The target was pyrimidine (deoxy)nucleoside triphosphate pyrophosphohydrolase from Halolamina.

Target sequence: MSRQFAVTQKAVLFGPERRLLLLENEAGVWELPGGQLHTGEQPVPGLQRAIRETTGLDASVDGPILNSAWEIDEGGAFAAVYRARSPTEQATLAGDHVRAVWLAPDEALERDLNSTQKRAIELAGDS

Starting nanobody, numbered sequentially along the chain: EVQLLESGGGEVQPGGSLRLSCAASGFTSSFYIDSWYRQAPGKQREWVSVILSDGSTLYAESVKGRFTISRDNAKNTLYLQMSSLRAEDTAVYYCAKLDLGSLEKAIRYWGQGTLVTVKP

All structures and outcomes here are computed predictions, with no binding measurements behind them.

## Trial 1: positions 53 and 105

With p.Ser53Asn and p.Lys105Glu, the binder ranked worse than the starting design, which remained the baseline. Binder Ser53, in CDR2, had hydrogen-bonded to and rested against target Gln36, while Lys105, in CDR3, had only grazed target Trp70. The variant could not be placed reliably on the target, and either edit might have been responsible.

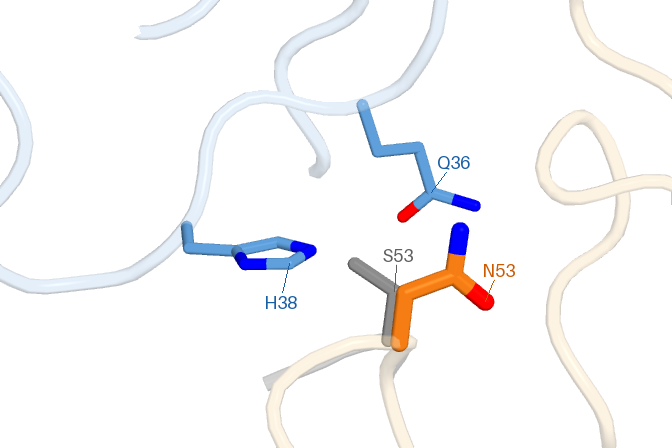
The p.Ser53Asn edit near target Gln36 and His38, with the old side chain gray, the new one orange and target residues blue. Throughout, dashed lines are the polar contacts of just the one model drawn; the text follows the consensus of the predictions, so the two can differ.

## Trial 2: positions 27 and 103

Combining p.Phe27Tyr with p.Leu103Ile left predicted affinity about the same, and neither edit was kept. Either ring at binder position 27 merely brushed the target. Binder Leu103 had nestled against target Lys10, Val81, Thr116 and Gln117. Isoleucine exchanged Val81 for target Trp70 and Ala79 and lost a backbone hydrogen bond to target Ser68, suggesting a site that accepted differently shaped hydrophobic side chains.

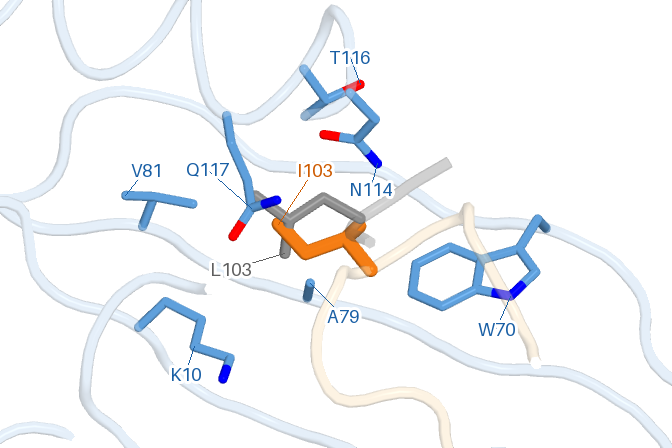
The p.Leu103Ile edit among target Lys10, Trp70, Ala79, Val81, Thr116 and Gln117.

## Trial 3: positions 53 and 108

The pair p.Ser53Asn and p.Arg108Gln came out far behind in the prediction. Binder Arg108 had formed salt bridges with target Asp73 and Glu74, which neutral glutamine cannot do. No dependable binding arrangement emerged. Losing the charge plausibly hurt, although p.Ser53Asn might also have contributed.

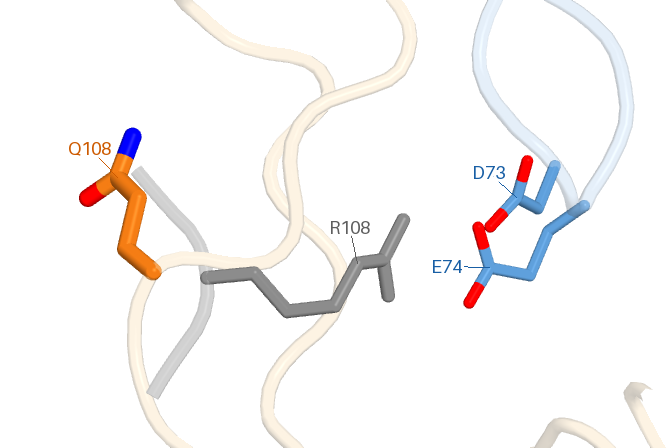
The p.Arg108Gln variant laid onto the baseline pose, beside target Asp73 and Glu74.

## Trial 4: positions 99 and 108

Predicted affinity was much lower with p.Asp99Val and p.Arg108Tyr. Binder Asp99 had sat close to target Glu31, so valine might have relieved a repulsion between acids. Tyrosine, however, removed the positive charge facing target Asp73 and Glu74. That loss may have outweighed any relief, but the modelled complex was too uncertain to show new contacts.

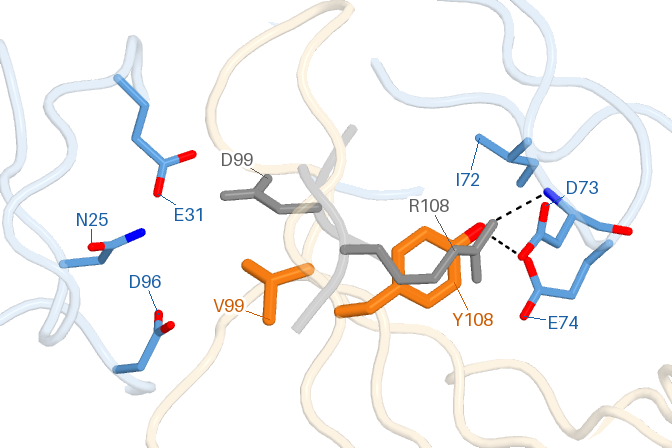
The p.Arg108Tyr and p.Asp99Val edits with target Glu31, Asp73, Glu74 and Asp96.

## Trial 5: position 52

On its own, p.Leu52Phe was predicted to strengthen binding, and the variant became the baseline. In CDR2, leucine had scarcely reached target Ala6, whereas phenylalanine packed against it. The larger ring probably filled space beside this small nonpolar residue. Elsewhere, binder Ile33 lost its packing on target Ala6, and binder Val2 gained contact with target Glu26.

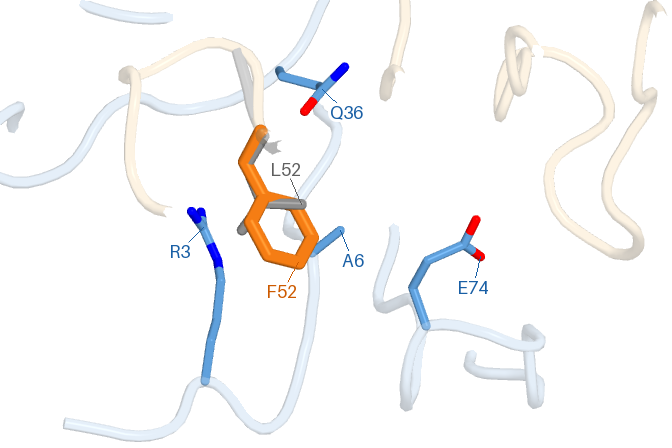
The p.Leu52Phe edit near target Arg3, Ala6, Gln36 and Glu74.

## Trial 6: positions 101 and 102

Introducing p.Gly101Tyr and p.Ser102Tyr was computed to be unfavorable. Both new CDR3 rings lay against target Val29, and binder position 102 kept its backbone hydrogen bond to target Asn114. However, the bond from the binder's Gly101 backbone to target Gln117 disappeared. Glycine permits backbone shapes that larger residues resist, so the added packing may have cost the loop its fit.

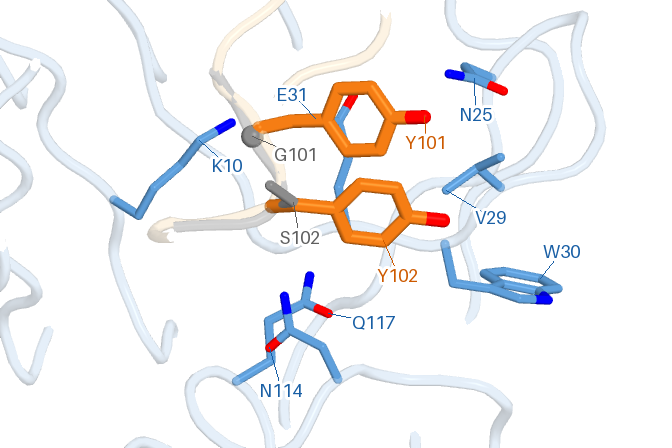
The p.Gly101Tyr and p.Ser102Tyr edits with target Val29, Glu31, Asn114 and Gln117.

## Trial 7: positions 56 and 100

The variant carrying p.Ser56Lys and p.Leu100Arg ranked far worse. Binder Ser56 had made no lasting target contact, but Leu100 had leaned on target Thr8 and Trp70. Forcing a charge into that fairly nonpolar spot was the likelier problem, though there was no trustworthy pose to confirm it.

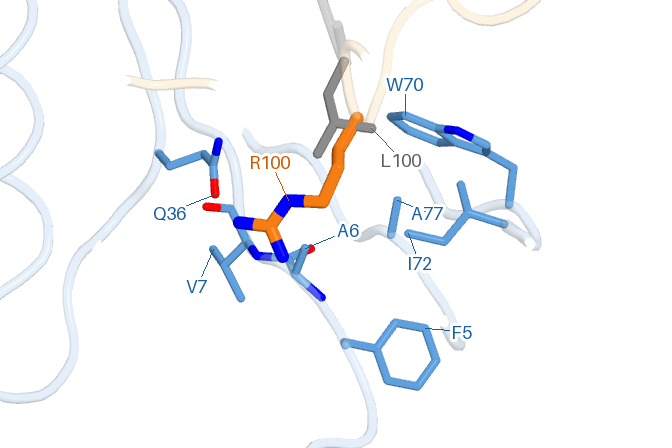
The p.Leu100Arg variant laid onto the baseline pose, near target Ala6, Trp70, Ile72 and Ala77.

## Trial 8: position 103

The edit p.Leu103Trp came out roughly level in the prediction and was not retained. Tryptophan kept leucine's contacts with target Lys10, Val81 and Thr116, reached target Trp70 and Ala79, and hydrogen-bonded to target Thr8. Meanwhile, CDR3 lost backbone bonds to target Ser68 and Gln117. The gains and losses apparently cancelled.

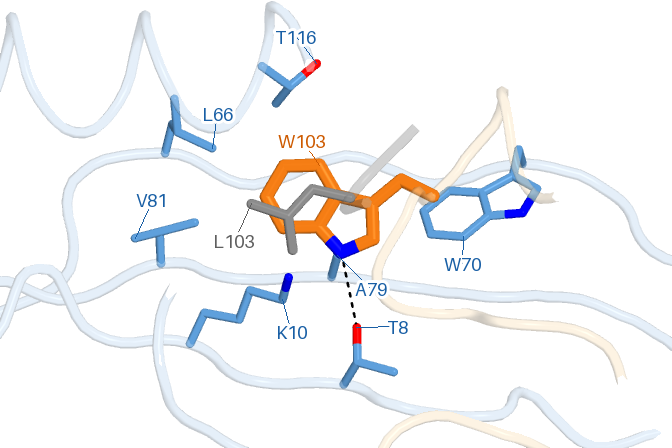
The p.Leu103Trp edit among target Thr8, Lys10, Trp70, Ala79, Val81 and Thr116.

## Trial 9: positions 105 and 108

Together, p.Lys105Arg and p.Arg108Glu were predicted to weaken binding greatly. The first edit preserved a positive charge, while the second put an acid where the binder had paired with target Asp73 and Glu74. Repulsion was a reasonable explanation, although the variant found no convincing placement.

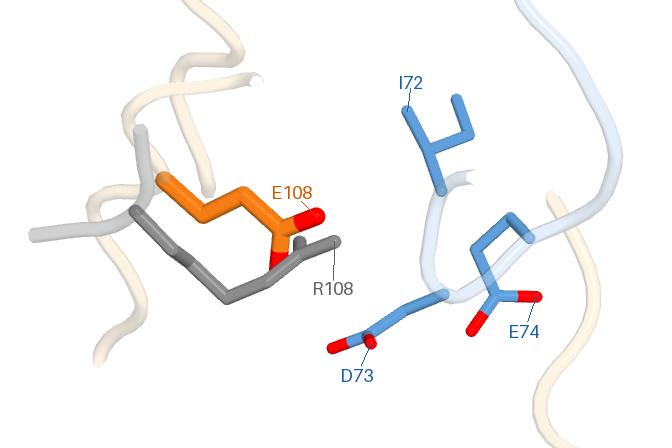
The p.Arg108Glu edit beside target Ile72, Asp73 and Glu74.

## Trial 10: position 32

Predicted affinity was far lower after p.Tyr32His. Binder Tyr32, in CDR1, had hydrogen-bonded through its backbone to target Gln36, but histidine held no steady contact. The bond between binder Gly101 and target Gln117 also vanished. Since histidine has the same backbone atoms, the side chain probably acted indirectly, by changing how the loops sat.

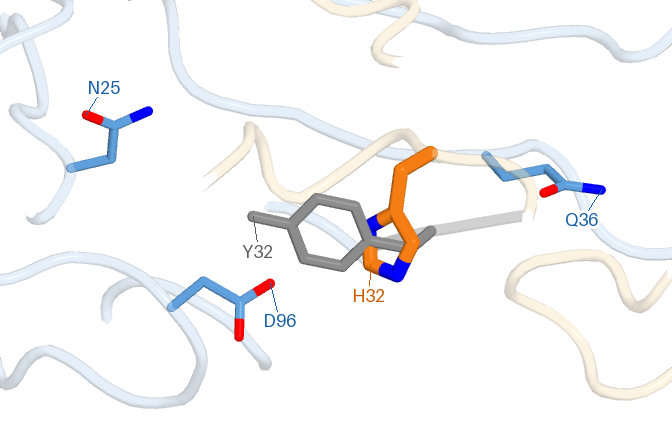
The p.Tyr32His edit near target Asn25, Gln36 and Asp96.

## Trial 11: positions 31 and 105

With p.Phe31Thr and p.Lys105Arg, the design came out ahead in the prediction and became the baseline. Both old residues had only skimmed the target. Binder Thr31 now made a backbone hydrogen bond to target Gln36. Binder Arg105 formed a salt bridge with target Asp112, bonded to the backbone of target Leu113 and rested on target Asn114. Arginine's broad guanidinium group suits such a cluster of oxygen atoms, but the gain could not be assigned to either edit alone.

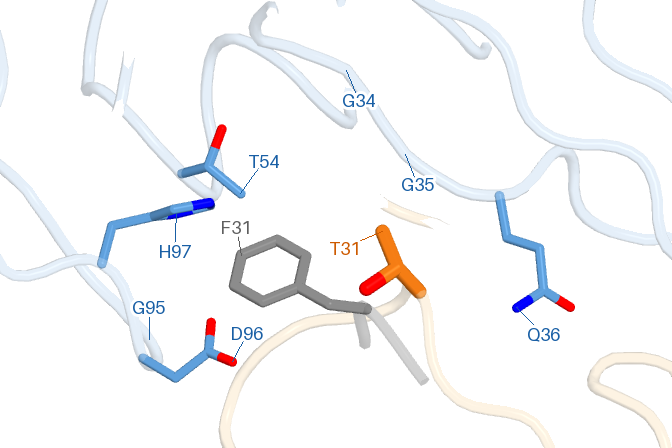
The p.Phe31Thr edit near target Gly34, Gly35, Gln36 and Asp96.

## Trial 12: positions 31 and 34

The edits p.Thr31Asn and p.Asp34Thr were computed to be favorable, and both entered the baseline. Binder Asn31 kept the backbone bond to target Gln36, and neither residue at binder position 34 touched the target consistently. Binder Gly101 regained its bond to target Gln117, but contacts at the edited positions did not explain the improvement.

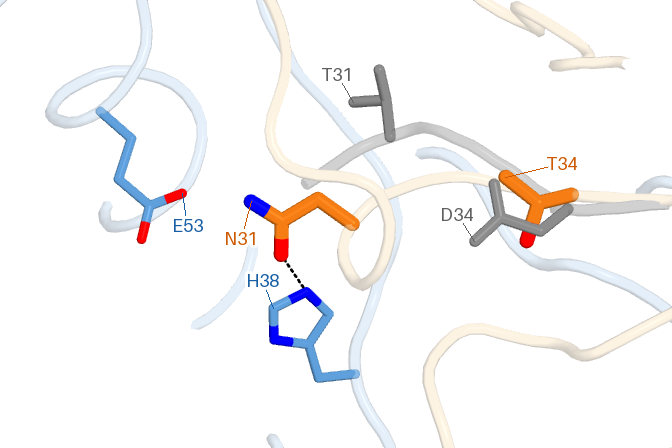
The p.Thr31Asn and p.Asp34Thr edits, with the old binder laid onto the new pose and target His38 and Glu53 drawn.

## Trial 13: position 105

The design with p.Arg105Tyr ranked far worse. Binder Arg105 had held target Asp112 through a salt bridge and a hydrogen bond to its backbone. Tyrosine lost these and only brushed target Trp70 and Asn114, suggesting that a rigid, neutral ring could not replace a flexible cation here.

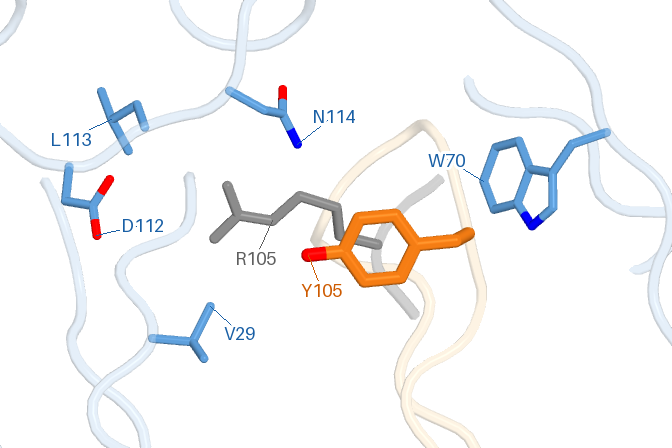
The p.Arg105Tyr edit with target Trp70, Asp112, Leu113 and Asn114.

## Trial 14: positions 32 and 107

Pairing p.Tyr32Asp with p.Ile107Thr made little difference to predicted affinity, so the baseline stood. By now, binder Tyr32 touched the target only lightly. Aspartate restored the backbone bond to target Gln36 but approached the like charge of target Asp96, while threonine gave up binder Ile107's packing on target Val29. These effects may have offset one another.

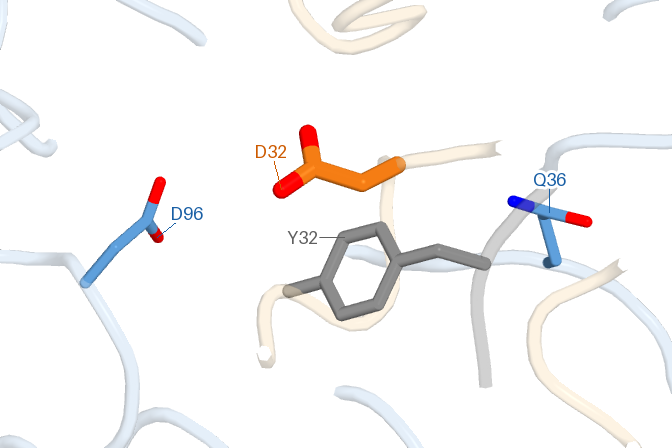
The p.Tyr32Asp edit beside target Gln36 and Asp96.

## Trial 15: position 105

The charge reversal p.Arg105Glu was predicted to weaken binding. Glutamate lost arginine's interactions with target Asp112 and Asn114 and made only glancing contact with target Trp70. The setback was smaller than with neutral tyrosine, so losing arginine's contacts seemed a better shared explanation than charge repulsion.

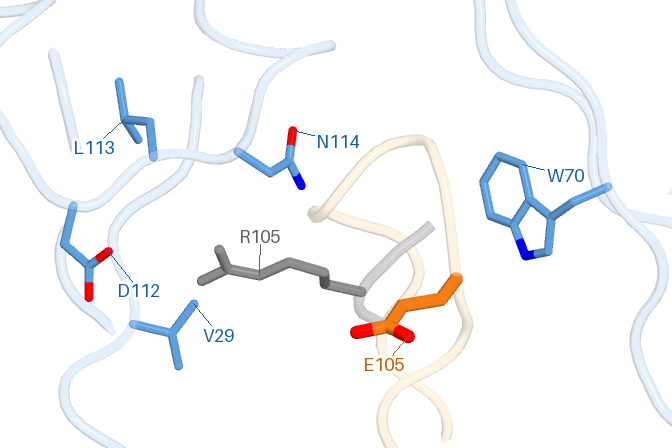
The p.Arg105Glu edit with target Trp70, Asp112, Leu113 and Asn114.

## Trial 16: positions 100 and 107

The combination of p.Leu100His and p.Ile107Met fell far behind in the prediction. Binder Leu100 had packed against target Thr8 and Ala77, and binder Ile107 against target Val29. Both replacements made only faint contact. Polar histidine and flexible methionine may have fitted these surfaces less snugly, though their separate effects were unresolved.

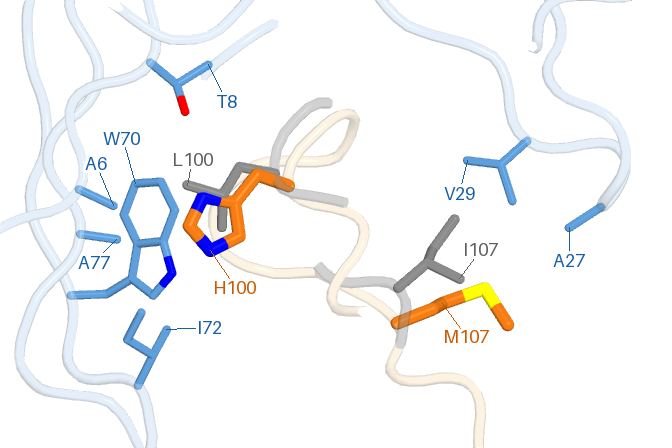
The p.Leu100His and p.Ile107Met edits near target Ala6, Thr8, Val29, Ile72 and Ala77.

## The final design

The best design came from trial 12 and ranked far better than the start, with a confidently predicted interface. Its net edits were p.Phe31Asn, p.Asp34Thr, p.Leu52Phe and p.Lys105Arg.

Final sequence: EVQLLESGGGEVQPGGSLRLSCAASGFTSSNYITSWYRQAPGKQREWVSVIFSDGSTLYAESVKGRFTISRDNAKNTLYLQMSSLRAEDTAVYYCAKLDLGSLERAIRYWGQGTLVTVKP

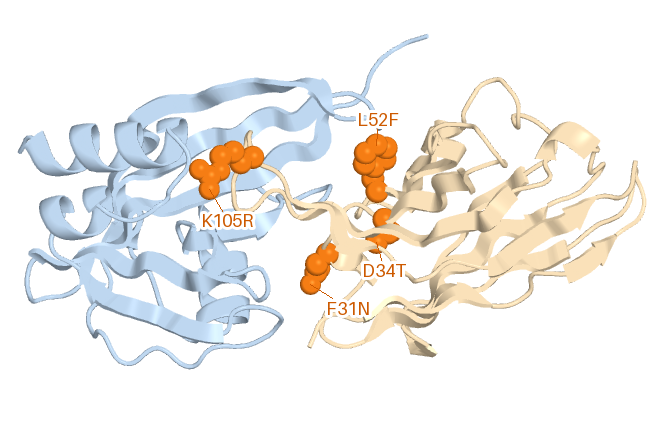
The whole final complex, with the target pale blue, the binder pale orange and side chains that differ from the start as orange spheres.

The predictions favored arginines facing the target's acidic loops: binder Arg105 at target Asp112, and binder Arg108 at target Asp73 and Glu74. Single edits supported Arg105 directly. Every replacement of Arg108 ranked far worse, though each came with another edit. Binder Ile33, Ser35, Tyr37, Trp47 and Val50 also met target Asp73 or Glu74 but were never varied.

For packing, the predictions favored phenylalanine at binder position 52 and leucine at 100, while 103 tolerated leucine, isoleucine or tryptophan. In CDR1, they favored Asn31 together with Thr34, with a backbone bond reaching target Gln36. They argued against histidine at binder position 32 and against tyrosine or glutamate at 105. Paired edits also cautioned against removing the charge at 108, putting polar or charged side chains at 100, and placing bulky rings at both 101 and 102.